# Mutating a minibinder against a cupin domain

The target is a cupin domain-containing protein from an Acidimicrobiia bacterium.

Target sequence: MSEDRVQVVRGSAEPVPLPLIASGGEALAVVWPGVGSQHRSLHRLLLEPGGRTIDLQHPSESVYYVRAGSVTVTDGDDGAQHALVEGSMVHVDPSTAHRFEAGADGAEIVGGPCPPDPSIYESREV

Starting binder: SLEGREVVINVFYDENGEPYVIEIIVEVETDEPTDEEVEEYLEEALEIVEELGYTNVQVVLVLLPPSPNSPPVVALVNIRPQ

Predicted structure:
Amino acid sequence: MSEDRVQVVRGSAEPVPLPLIASGGEALAVVWPGVGSQHRSLHRLLLEPGGRTIDLQHPSESVYYVRAGSVTVTDGDDGAQHALVEGSMVHVDPSTAHRFEAGADGAEIVGGPCPPDPSIYESREV
Amino acid sequence: SLEGREVVINVFYDENGEPYVIEIIVEVETDEPTDEEVEEYLEEALEIVEELGYTNVQVVLVLLPPSPNSPPVVALVNIRPQ
């Protein structure tokens, strides 16, 4: 095969908390530069019912998948809100502020910027 | 297997309009796929990438277990032109 070594990252190994939650949840890095990924980051956003992220804004585009529950995403440019359910995909343009708020059953969202935003990981030493 | 299974494929493009990341998201049937199962999913994902004609990309295979508290398992591999 004409590829580099396969790397498998299991999301429970060495959880890396990220400061992306305003209330009612946690954010964890799964794929990020610390595991050697140069081109994709992928974070796990775990939101309790009514949980919310901070305003997220990255220099690169972001893609998210709603793995479970329901969530409202708010576009920080025009305030538009989109109700999303399990299986929904969200694409966010570069530099566009956005935030997620979970519905009554909570939510899990996986995704993040591509390429990674290094400012998210500033508290990590090399 | 990935055949007959619903998958999500995301293609990311660089500033020149060239694909550089292919993300394949699969909801799987077990909470803890074994290393062998991960390799089987990855082999099928690489066949899809090859059939679509992508080269010089990072493949990101995201396996999502069915339980809400079970974390994702991600396989990463770079594909180079032959």
């Amino acid at each position: 095969m004409s590829e580099d070594r396969v790397q498998v990252v299991r999301g429970s190994a060495e959880p890396v908390p990220l400061p992306l939650i305003a209330s009612g949840g946690e954010a964890l890095a799964v794929v990020w530069p610390g595991v050697g990924s140069q081109h994709r980051s992928l974070h796990r956003l775990l939101l309790e019912p009514g949980g919310r992220t901070i305003d997220l804004q990255h220099p690169s585009e972001s893609v998210y998948y709603v793995r479970a529950g329901s969530v409202t995403v708010t576009d920080g440019d025009d305030g538009a809100q989109h109700a999303l359910v399990e299986g929904s995909m969200v694409h966010v343009d570069p530099s566009t502020a956005h935030r997620f708020e979970a519905g009554a059953d909570g939510a899990e969202i996986v995704g993040g910027p591509c390429p990674p935003d290094p400012s998210i990981y500033e508290s990590r030493e090399v | 297997s990935l055949e007959g299974r619903e998958v999500v494929i995301n293609v990311f493009y660089d500033e020149n309009g060239e694909p550089y990341v292919i993300e394949i998201i699969v909801e799987v049937e077990t909470d803890e796929p074994t290393d062998e199962e991960v390799e089987e999913y990855l082999e099928e994902a690489l066949e899809i990438v090859e059939e679509l004609g992508y080269t010089n990309v990072q493949v990101v295979l995201v396996l999502l277990p069915p339980s809400p508290n079970s974390p994702p398992v991600v396989a990463l591999v770079n594909i180079r032109p032959q």

All structures and outcomes described here are computed predictions, and none has been measured.

## Trial 1: Q58V/S67R

The binder's Gln58 rests against target His39, while the backbone of its Ser67 hydrogen-bonds to target Arg67. Predicted binding is essentially unchanged, so the starting design stays. Valine keeps the His39 contact, but the new arginine only grazes the target's Arg67.

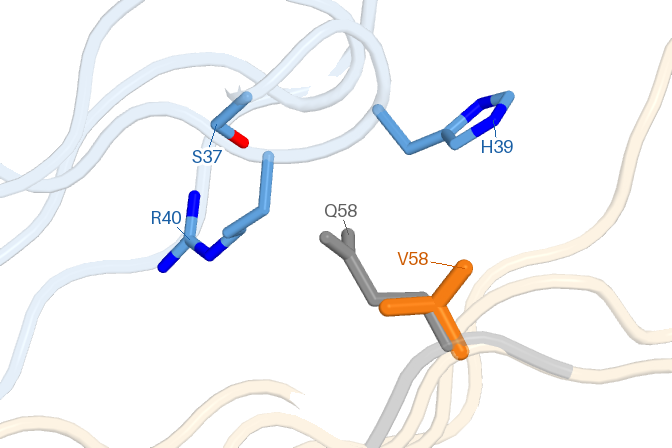
Q58V near target Ser37, His39 and Arg40, with the old side chain gray, the new one orange and the target's residues blue. Each close-up shows one of several predicted models, with close polar atoms joined by dashes; the discussion ignores those that don't recur across predictions.

## Trial 2: E23I/A75G/R80Q

Binder Glu23 and Arg80 form salt bridges with target Arg40 and Asp4, respectively. Arg80 also pairs with the backbone of target Ser2, while binder Ala75 makes little contact. The variant is predicted to bind far worse. Both salt bridges and the Ser2 bond disappear, a plausible cause, although glycine may also loosen the binder's fourth strand.

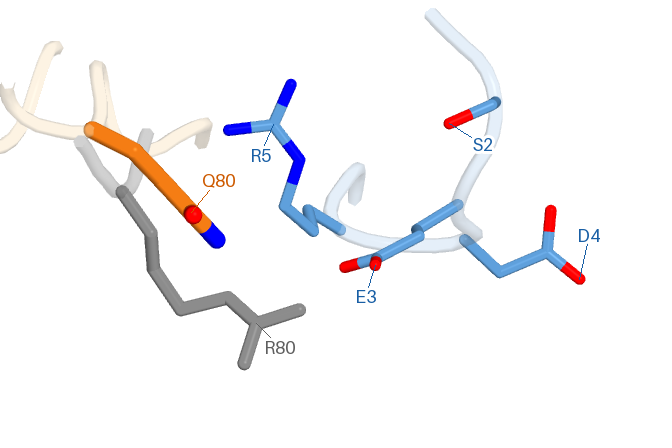
R80Q beside target Ser2, Glu3, Asp4 and Arg5.

## Trial 3: L46Y/L76S/V77Y

On that fourth strand, Leu76 packs against target Gln7 and Val31, and Val77 against Glu3 and Val6. Leu46, in the binder's helix, brushes target Glu3. These mutations are expected to reduce affinity. Ser76 retains the backbone bond to Gln7 but gives up the packing, which may account for the decline. Tyr77 lies against target Arg5 and Val6, and Tyr46 finds no lasting partner.

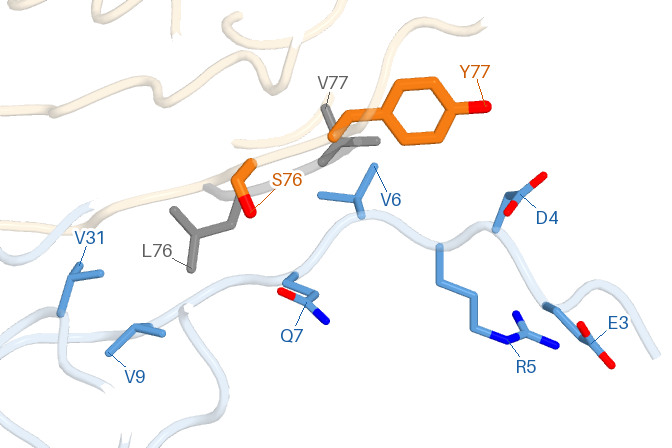
L76S/V77Y along target Glu3 to Gln7, with Val9 and Val31.

## Trial 4: V62A/L76P/N78D

Binder Leu76 and Asn78 pair through their backbones with target Gln7 and Asp4, and Val62 lightly touches target Leu42. A large drop in affinity is predicted. Both backbone pairings vanish, along with binder Arg80's salt bridge. Proline lacks the amide hydrogen used in strand pairing, and aspartate brings negative charge toward target Asp4, so either could be responsible.

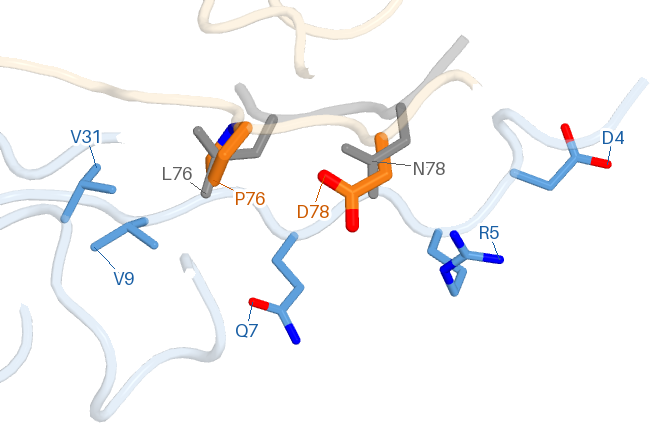
L76P/N78D opposite target Asp4, Arg5, Gln7, Val9 and Val31.

## Trial 5: F12D/L64R/N69Q

The binder's Phe12 sits against target Glu61, Val63 and Cys114, its Leu64 against Tyr65 and Arg67, and its Asn69 just reaches Arg44. This combination is predicted to bind much worse. No reliable pose emerges, so the new contacts are unknown. Each of the two hydrophobic residues becomes charged beside a like charge, Glu61 or Arg67, which is probably costly.

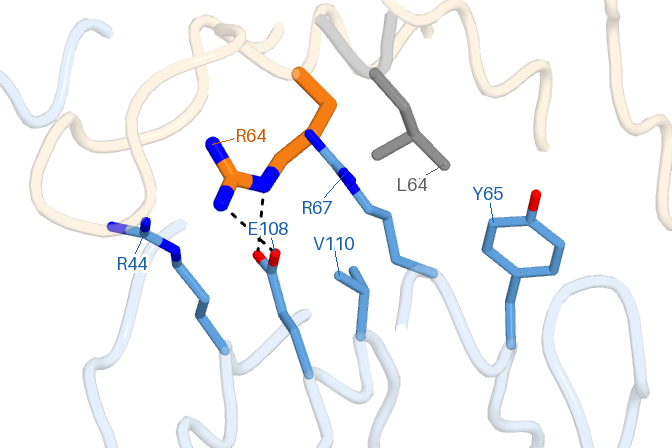
L64R near target Arg44, Tyr65, Arg67, Glu108 and Val110.

## Trial 6: Y20H/D35S/P72D

Binder Tyr20 packs against target His39 and Cys114 and hydrogen-bonds to the latter's backbone. Binder Asp35 forms a salt bridge with target Arg10, and Pro72 a backbone bond with Gly11. The changes are expected to reduce affinity. Asp72 bonds to target Gly11 and Ser12, but this apparently cannot make up for His20's faint contacts and the lost salt bridge.

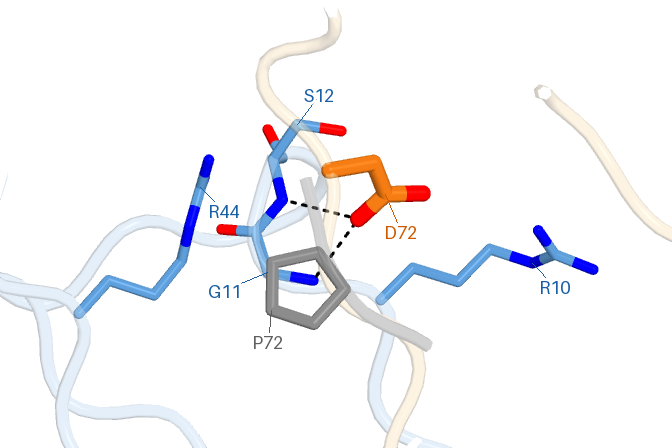
P72D near target Arg10, Gly11, Ser12 and Arg44, with the old binder laid onto the new pose.

## Trial 7: V21L/L76I

Binder Val21 touches target His39 and Cys114, and Leu76 touches Gln7 and Val31. The variant is predicted to bind about as well as the starting design, which is retained. Leu21 trades Cys114 for Arg40, while Ile76 keeps the backbone pairing and Val31 contact. Both positions stay hydrophobic, which may explain the tolerance even though binder Tyr20 loses touch with Cys114.

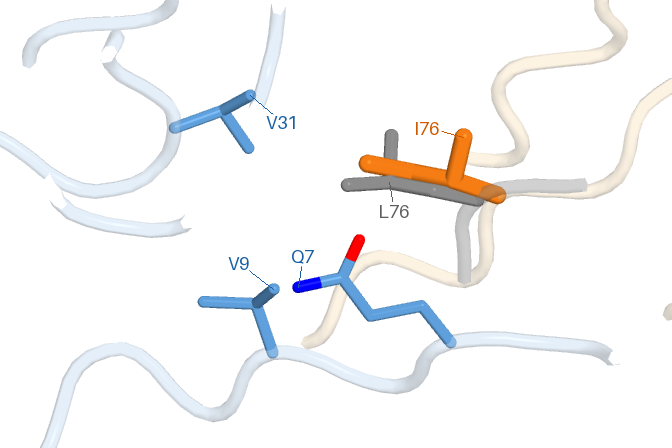
L76I facing target Gln7, Val9 and Val31.

## Trial 8: E27H/S67F

Binder Glu27 hydrogen-bonds to target Tyr65 but lies near the like-charged target Glu86. Binder Ser67 meets target Arg67 through its backbone. This pair is predicted to bind better and becomes the best design so far.

His27 keeps the hydrogen bond, adds packing against Tyr65 and removes the repulsion. Phe67 simply preserves the backbone bond, so histidine is the likelier contributor, although neither is tried alone. Elsewhere, binder Gln58 gains hydrogen bonds to target Ser37 and Arg40, and Ser70 gains one to Arg44.

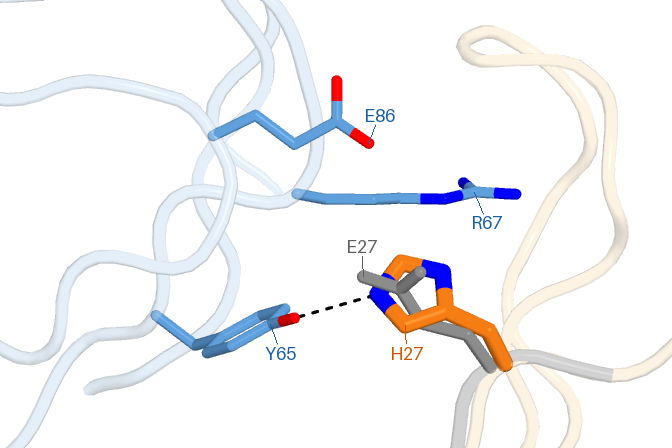
E27H beside target Tyr65, Arg67 and Glu86.

## Trial 9: L76Y/R80N

With E27H/S67F carried forward, binder Leu76 still packs against target Gln7 and Val31, and Arg80 still holds Ser2 and Asp4. The new mutations are expected to reduce affinity. Tyr76 extends its reach to target Val35 and Ser37, but Asn80 offers only a hydrogen bond to Asp4. Losing the salt bridge and the Ser2 pairing may outweigh the added contact.

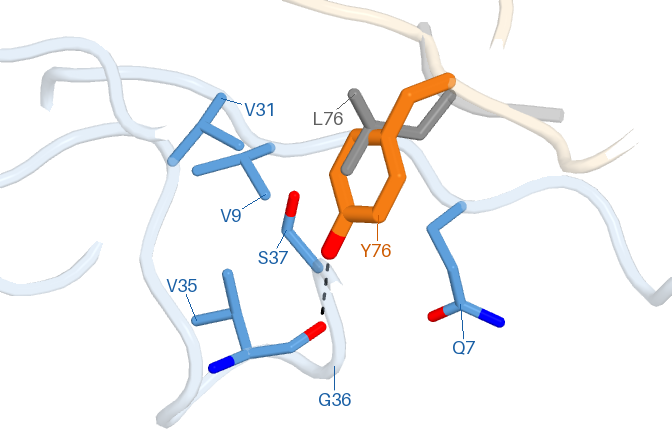
L76Y among target Gln7, Val9, Val31, Val35, Gly36 and Ser37.

## Trial 10: H27D/S70N/L76I

Binder His27 lies against target Tyr65, the Ser70 backbone bonds to Arg44 and Arg67, and Leu76 contacts Gln7 and Val31. Binding is predicted to be worse than in the best design so far. Asp27 keeps its hydrogen bond but loses the ring packing and restores an acid, while Asn70 loses Arg44. Since L76I was tolerated in trial 7, suspicion falls on the other two.

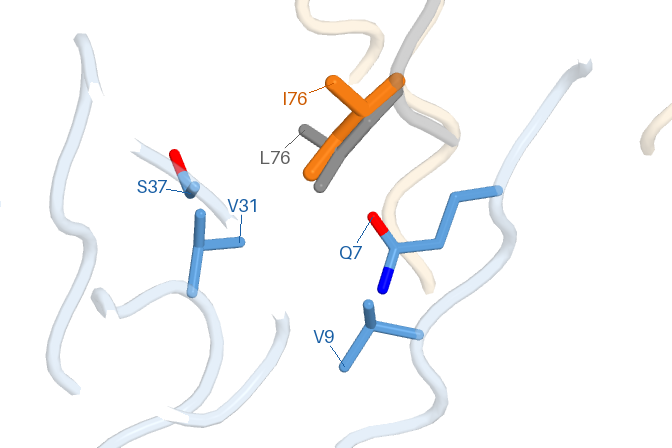
L76I near target Gln7, Val9, Val31 and Ser37.

## Trial 11: E23I/P68I/P72V

Binder Glu23 pairs with target Arg40. In the binder's loop, Pro68 skims target Arg44, Arg67 and Glu108, while Pro72 bonds to Gly11 and rests on Arg44. The variant is predicted to bind far worse. Val72 keeps those contacts and Ile68 adds some, but the salt bridge goes and binder Tyr20 comes away from the target. The shared E23I mutation in trial 2 points to Glu23, though removing prolines could also loosen the loop.

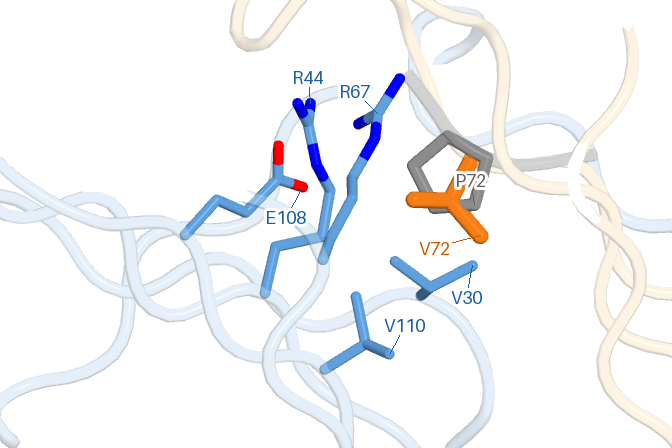
P72V with target Val30, Arg44, Arg67, Glu108 and Val110.

## Trial 12: T30E/S70L

Binder Thr30 has no persistent target contact, and Ser70 uses its backbone to bond to target Arg44 and Arg67. Expected affinity stays about level, and neither mutation is kept. Glu30 remains out of contact and Leu70 makes the same backbone bonds, suggesting that the serine hydroxyl is dispensable.

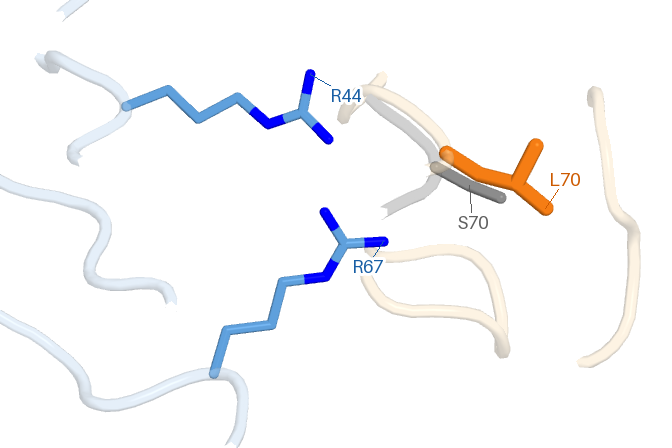
S70L beside target Arg44 and Arg67.

## Trial 13: Y20F/L76M

Binder Tyr20 packs against target His39 and Cys114, with a hydrogen bond to the Cys114 backbone, while Leu76 packs against Gln7 and Val31. Predicted binding hardly changes, leaving the best design so far in place. Both replacements preserve the packing. Phe20 loses the hydrogen bond, so the ring seems to matter more than its hydroxyl.

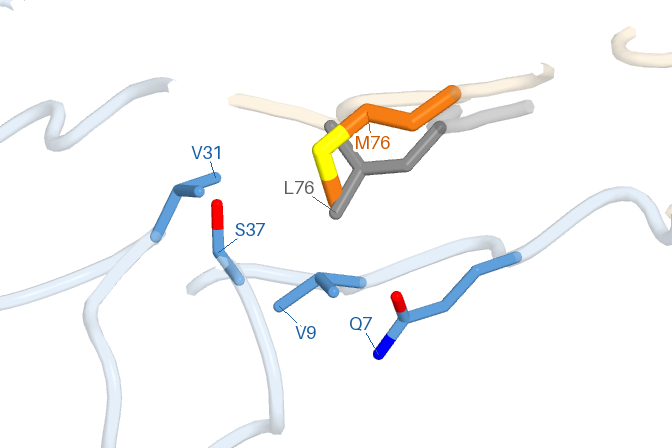
L76M facing target Gln7, Val9, Val31 and Ser37.

## Trial 14: Y20W/E23S/Q58A

Binder Tyr20 and Gln58 both touch target His39. Gln58 also hydrogen-bonds to target Ser37 and Arg40, and Glu23 pairs with Arg40's charge. Together, the mutations are expected to reduce affinity. Trp20 reaches target Pro115, but Ser23 makes only a hydrogen bond to Arg40, and Ala58 keeps just the His39 contact. The salt bridge is the likelier loss to matter, since Gln58's bonds also vanish in trial 13 without a predicted cost.

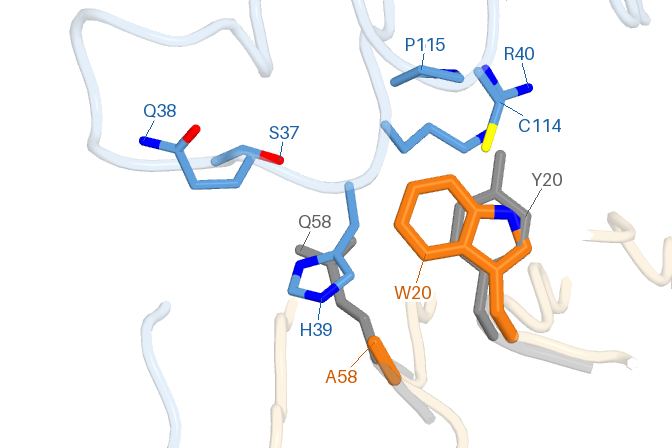
Y20W/Q58A around target Ser37 to Arg40, Cys114 and Pro115.

## Trial 15: V8I/L42F

Binder Val8 touches target Met89, and binder Leu42 touches target Val6. The variant is predicted to bind about equally well and is not carried forward. Ile8 adds target Tyr65, Phe42 stays on Val6, and binder Glu32 gains a salt bridge to target Arg10. Extra contacts do not necessarily improve a prediction.

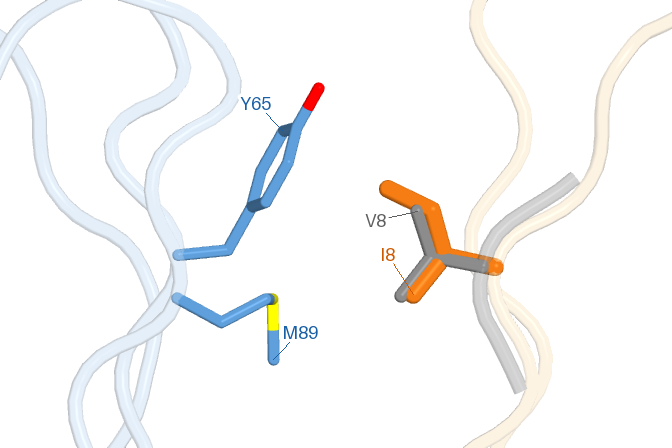
V8I beside target Tyr65 and Met89.

## Trial 16: N10P/I22V/S70L

Binder Asn10 only grazes target Val63 and Met89, Ile22 makes no lasting target contact, and the Ser70 backbone bonds to Arg44 and Arg67. These mutations are expected to enhance affinity, and all three enter the best design so far.

Pro10 settles against Val63 and Met89, putting a nonpolar ring on a nonpolar patch. Val22 stays out of contact, and Leu70 keeps only the Arg67 bond. Because S70L brought no gain in trial 12, proline is the most plausible cause, though it is not isolated.

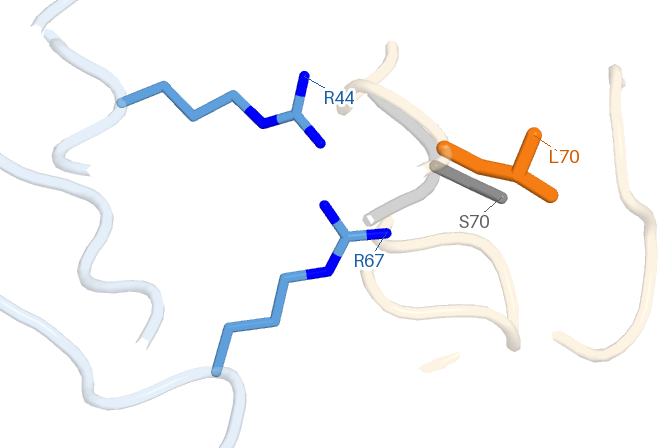
S70L near target Arg44 and Arg67.

## Trial 17: F12W/E50K

In the updated binder, Phe12 packs against target Arg40, Glu61, Val63 and Cys114, and Glu50 touches Met1. This variant is predicted to bind worse. Trp12 keeps every partner and adds a hydrogen bond to the Glu61 backbone, while Lys50 still touches Met1. The contacts do not explain the decline.

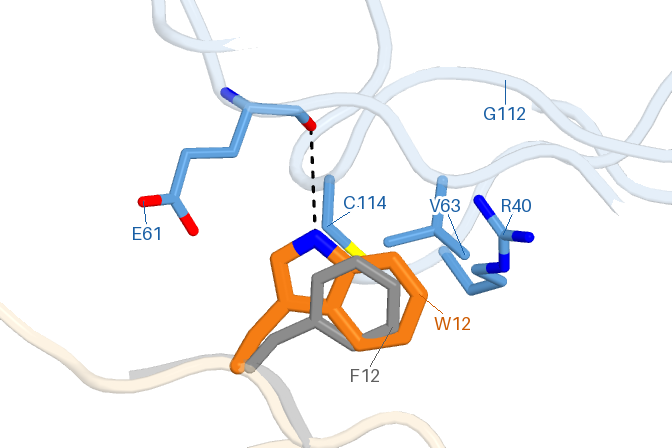
F12W among target Arg40, Glu61, Val63, Gly112 and Cys114.

## Trial 18: E23Q/V60R/N69S

Binder Glu23 and Val60 both meet target Arg40, by salt bridge and packing respectively, and the Asn69 backbone bonds to target Arg44. Predicted affinity falls sharply. The complex has no dependable pose, but removing Arg40's acidic partner while placing another arginine beside it probably turns attraction into repulsion.

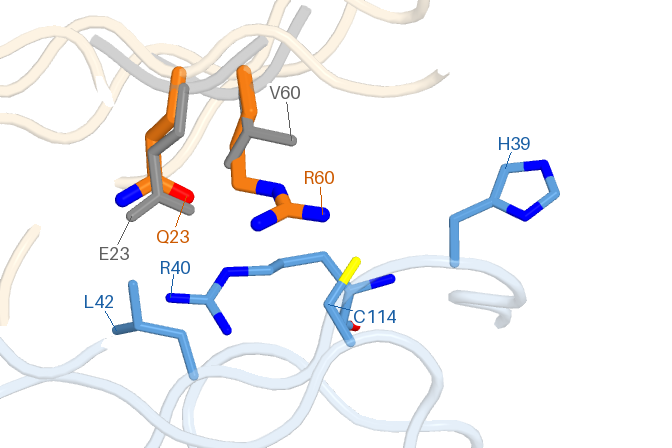
V60R/E23Q near target His39, Arg40, Leu42 and Cys114, with the variant laid onto the earlier design's pose.

## Trial 19: F12L/V74T/N78A

Binder Phe12 lies against target Arg40, Glu61, Val63 and Cys114. Val74 pairs with the backbone of target Val9 and packs against Val31, while Asn78 pairs with and touches Asp4. The variant is predicted to bind far worse. Its placement is too uncertain to read contacts. A smaller residue at 12, a polar one at 74 and a shorter one at 78 could each weaken packing.

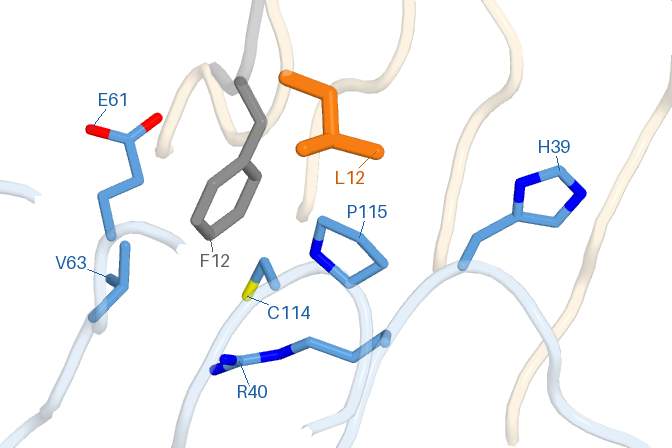
F12L near target His39, Arg40, Glu61, Val63, Cys114 and Pro115.

## What this target wants from a binder

The best design overall comes from trial 16 and carries N10P/I22V/E27H/S67F/S70L. It is predicted to bind better than the starting design, with a confidently modelled interface.

Final binder: SLEGREVVIPVFYDENGEPYVVEIIVHVETDEPTDEEVEEYLEEALEIVEELGYTNVQVVLVLLPPFPNLPPVVALVNIRPQ

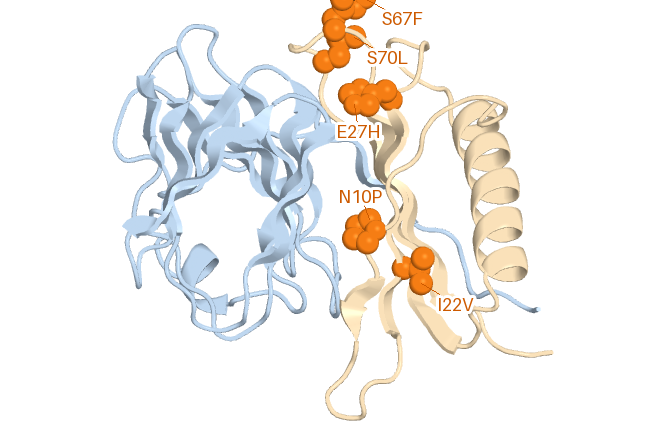
The final complex, with the target pale blue, the binder pale orange and side chains that differ from the start as orange spheres.

Mutations were always tried in groups, so preferences at single positions are inferences. The predictions favor a binder strand whose backbone, from Pro72 to Arg80, pairs with the target's N-terminal segment. Position 76 suits leucine or a similar hydrophobic residue against target Val31, with proline and serine best avoided.

They also favor complementary charges, most consistently binder Glu23 against target Arg40, followed by Arg80 against Asp4 and, more tentatively, Asp35 against Arg10. Every variant that replaces one of these is predicted to bind worse. Like charges are best avoided, whether an acid at binder position 27 near target Glu86 or an arginine at 60 beside target Arg40.

For packing, the predictions favor binder Pro10 on target Val63 and Met89, Phe12 on Val63 and Cys114, tyrosine or phenylalanine at 20 against His39, and His27 against Tyr65. The binder's loop around positions 67 to 70 meets target Arg44 and Arg67 mainly through its backbone, and it accepts varied side chains at 67 and 70.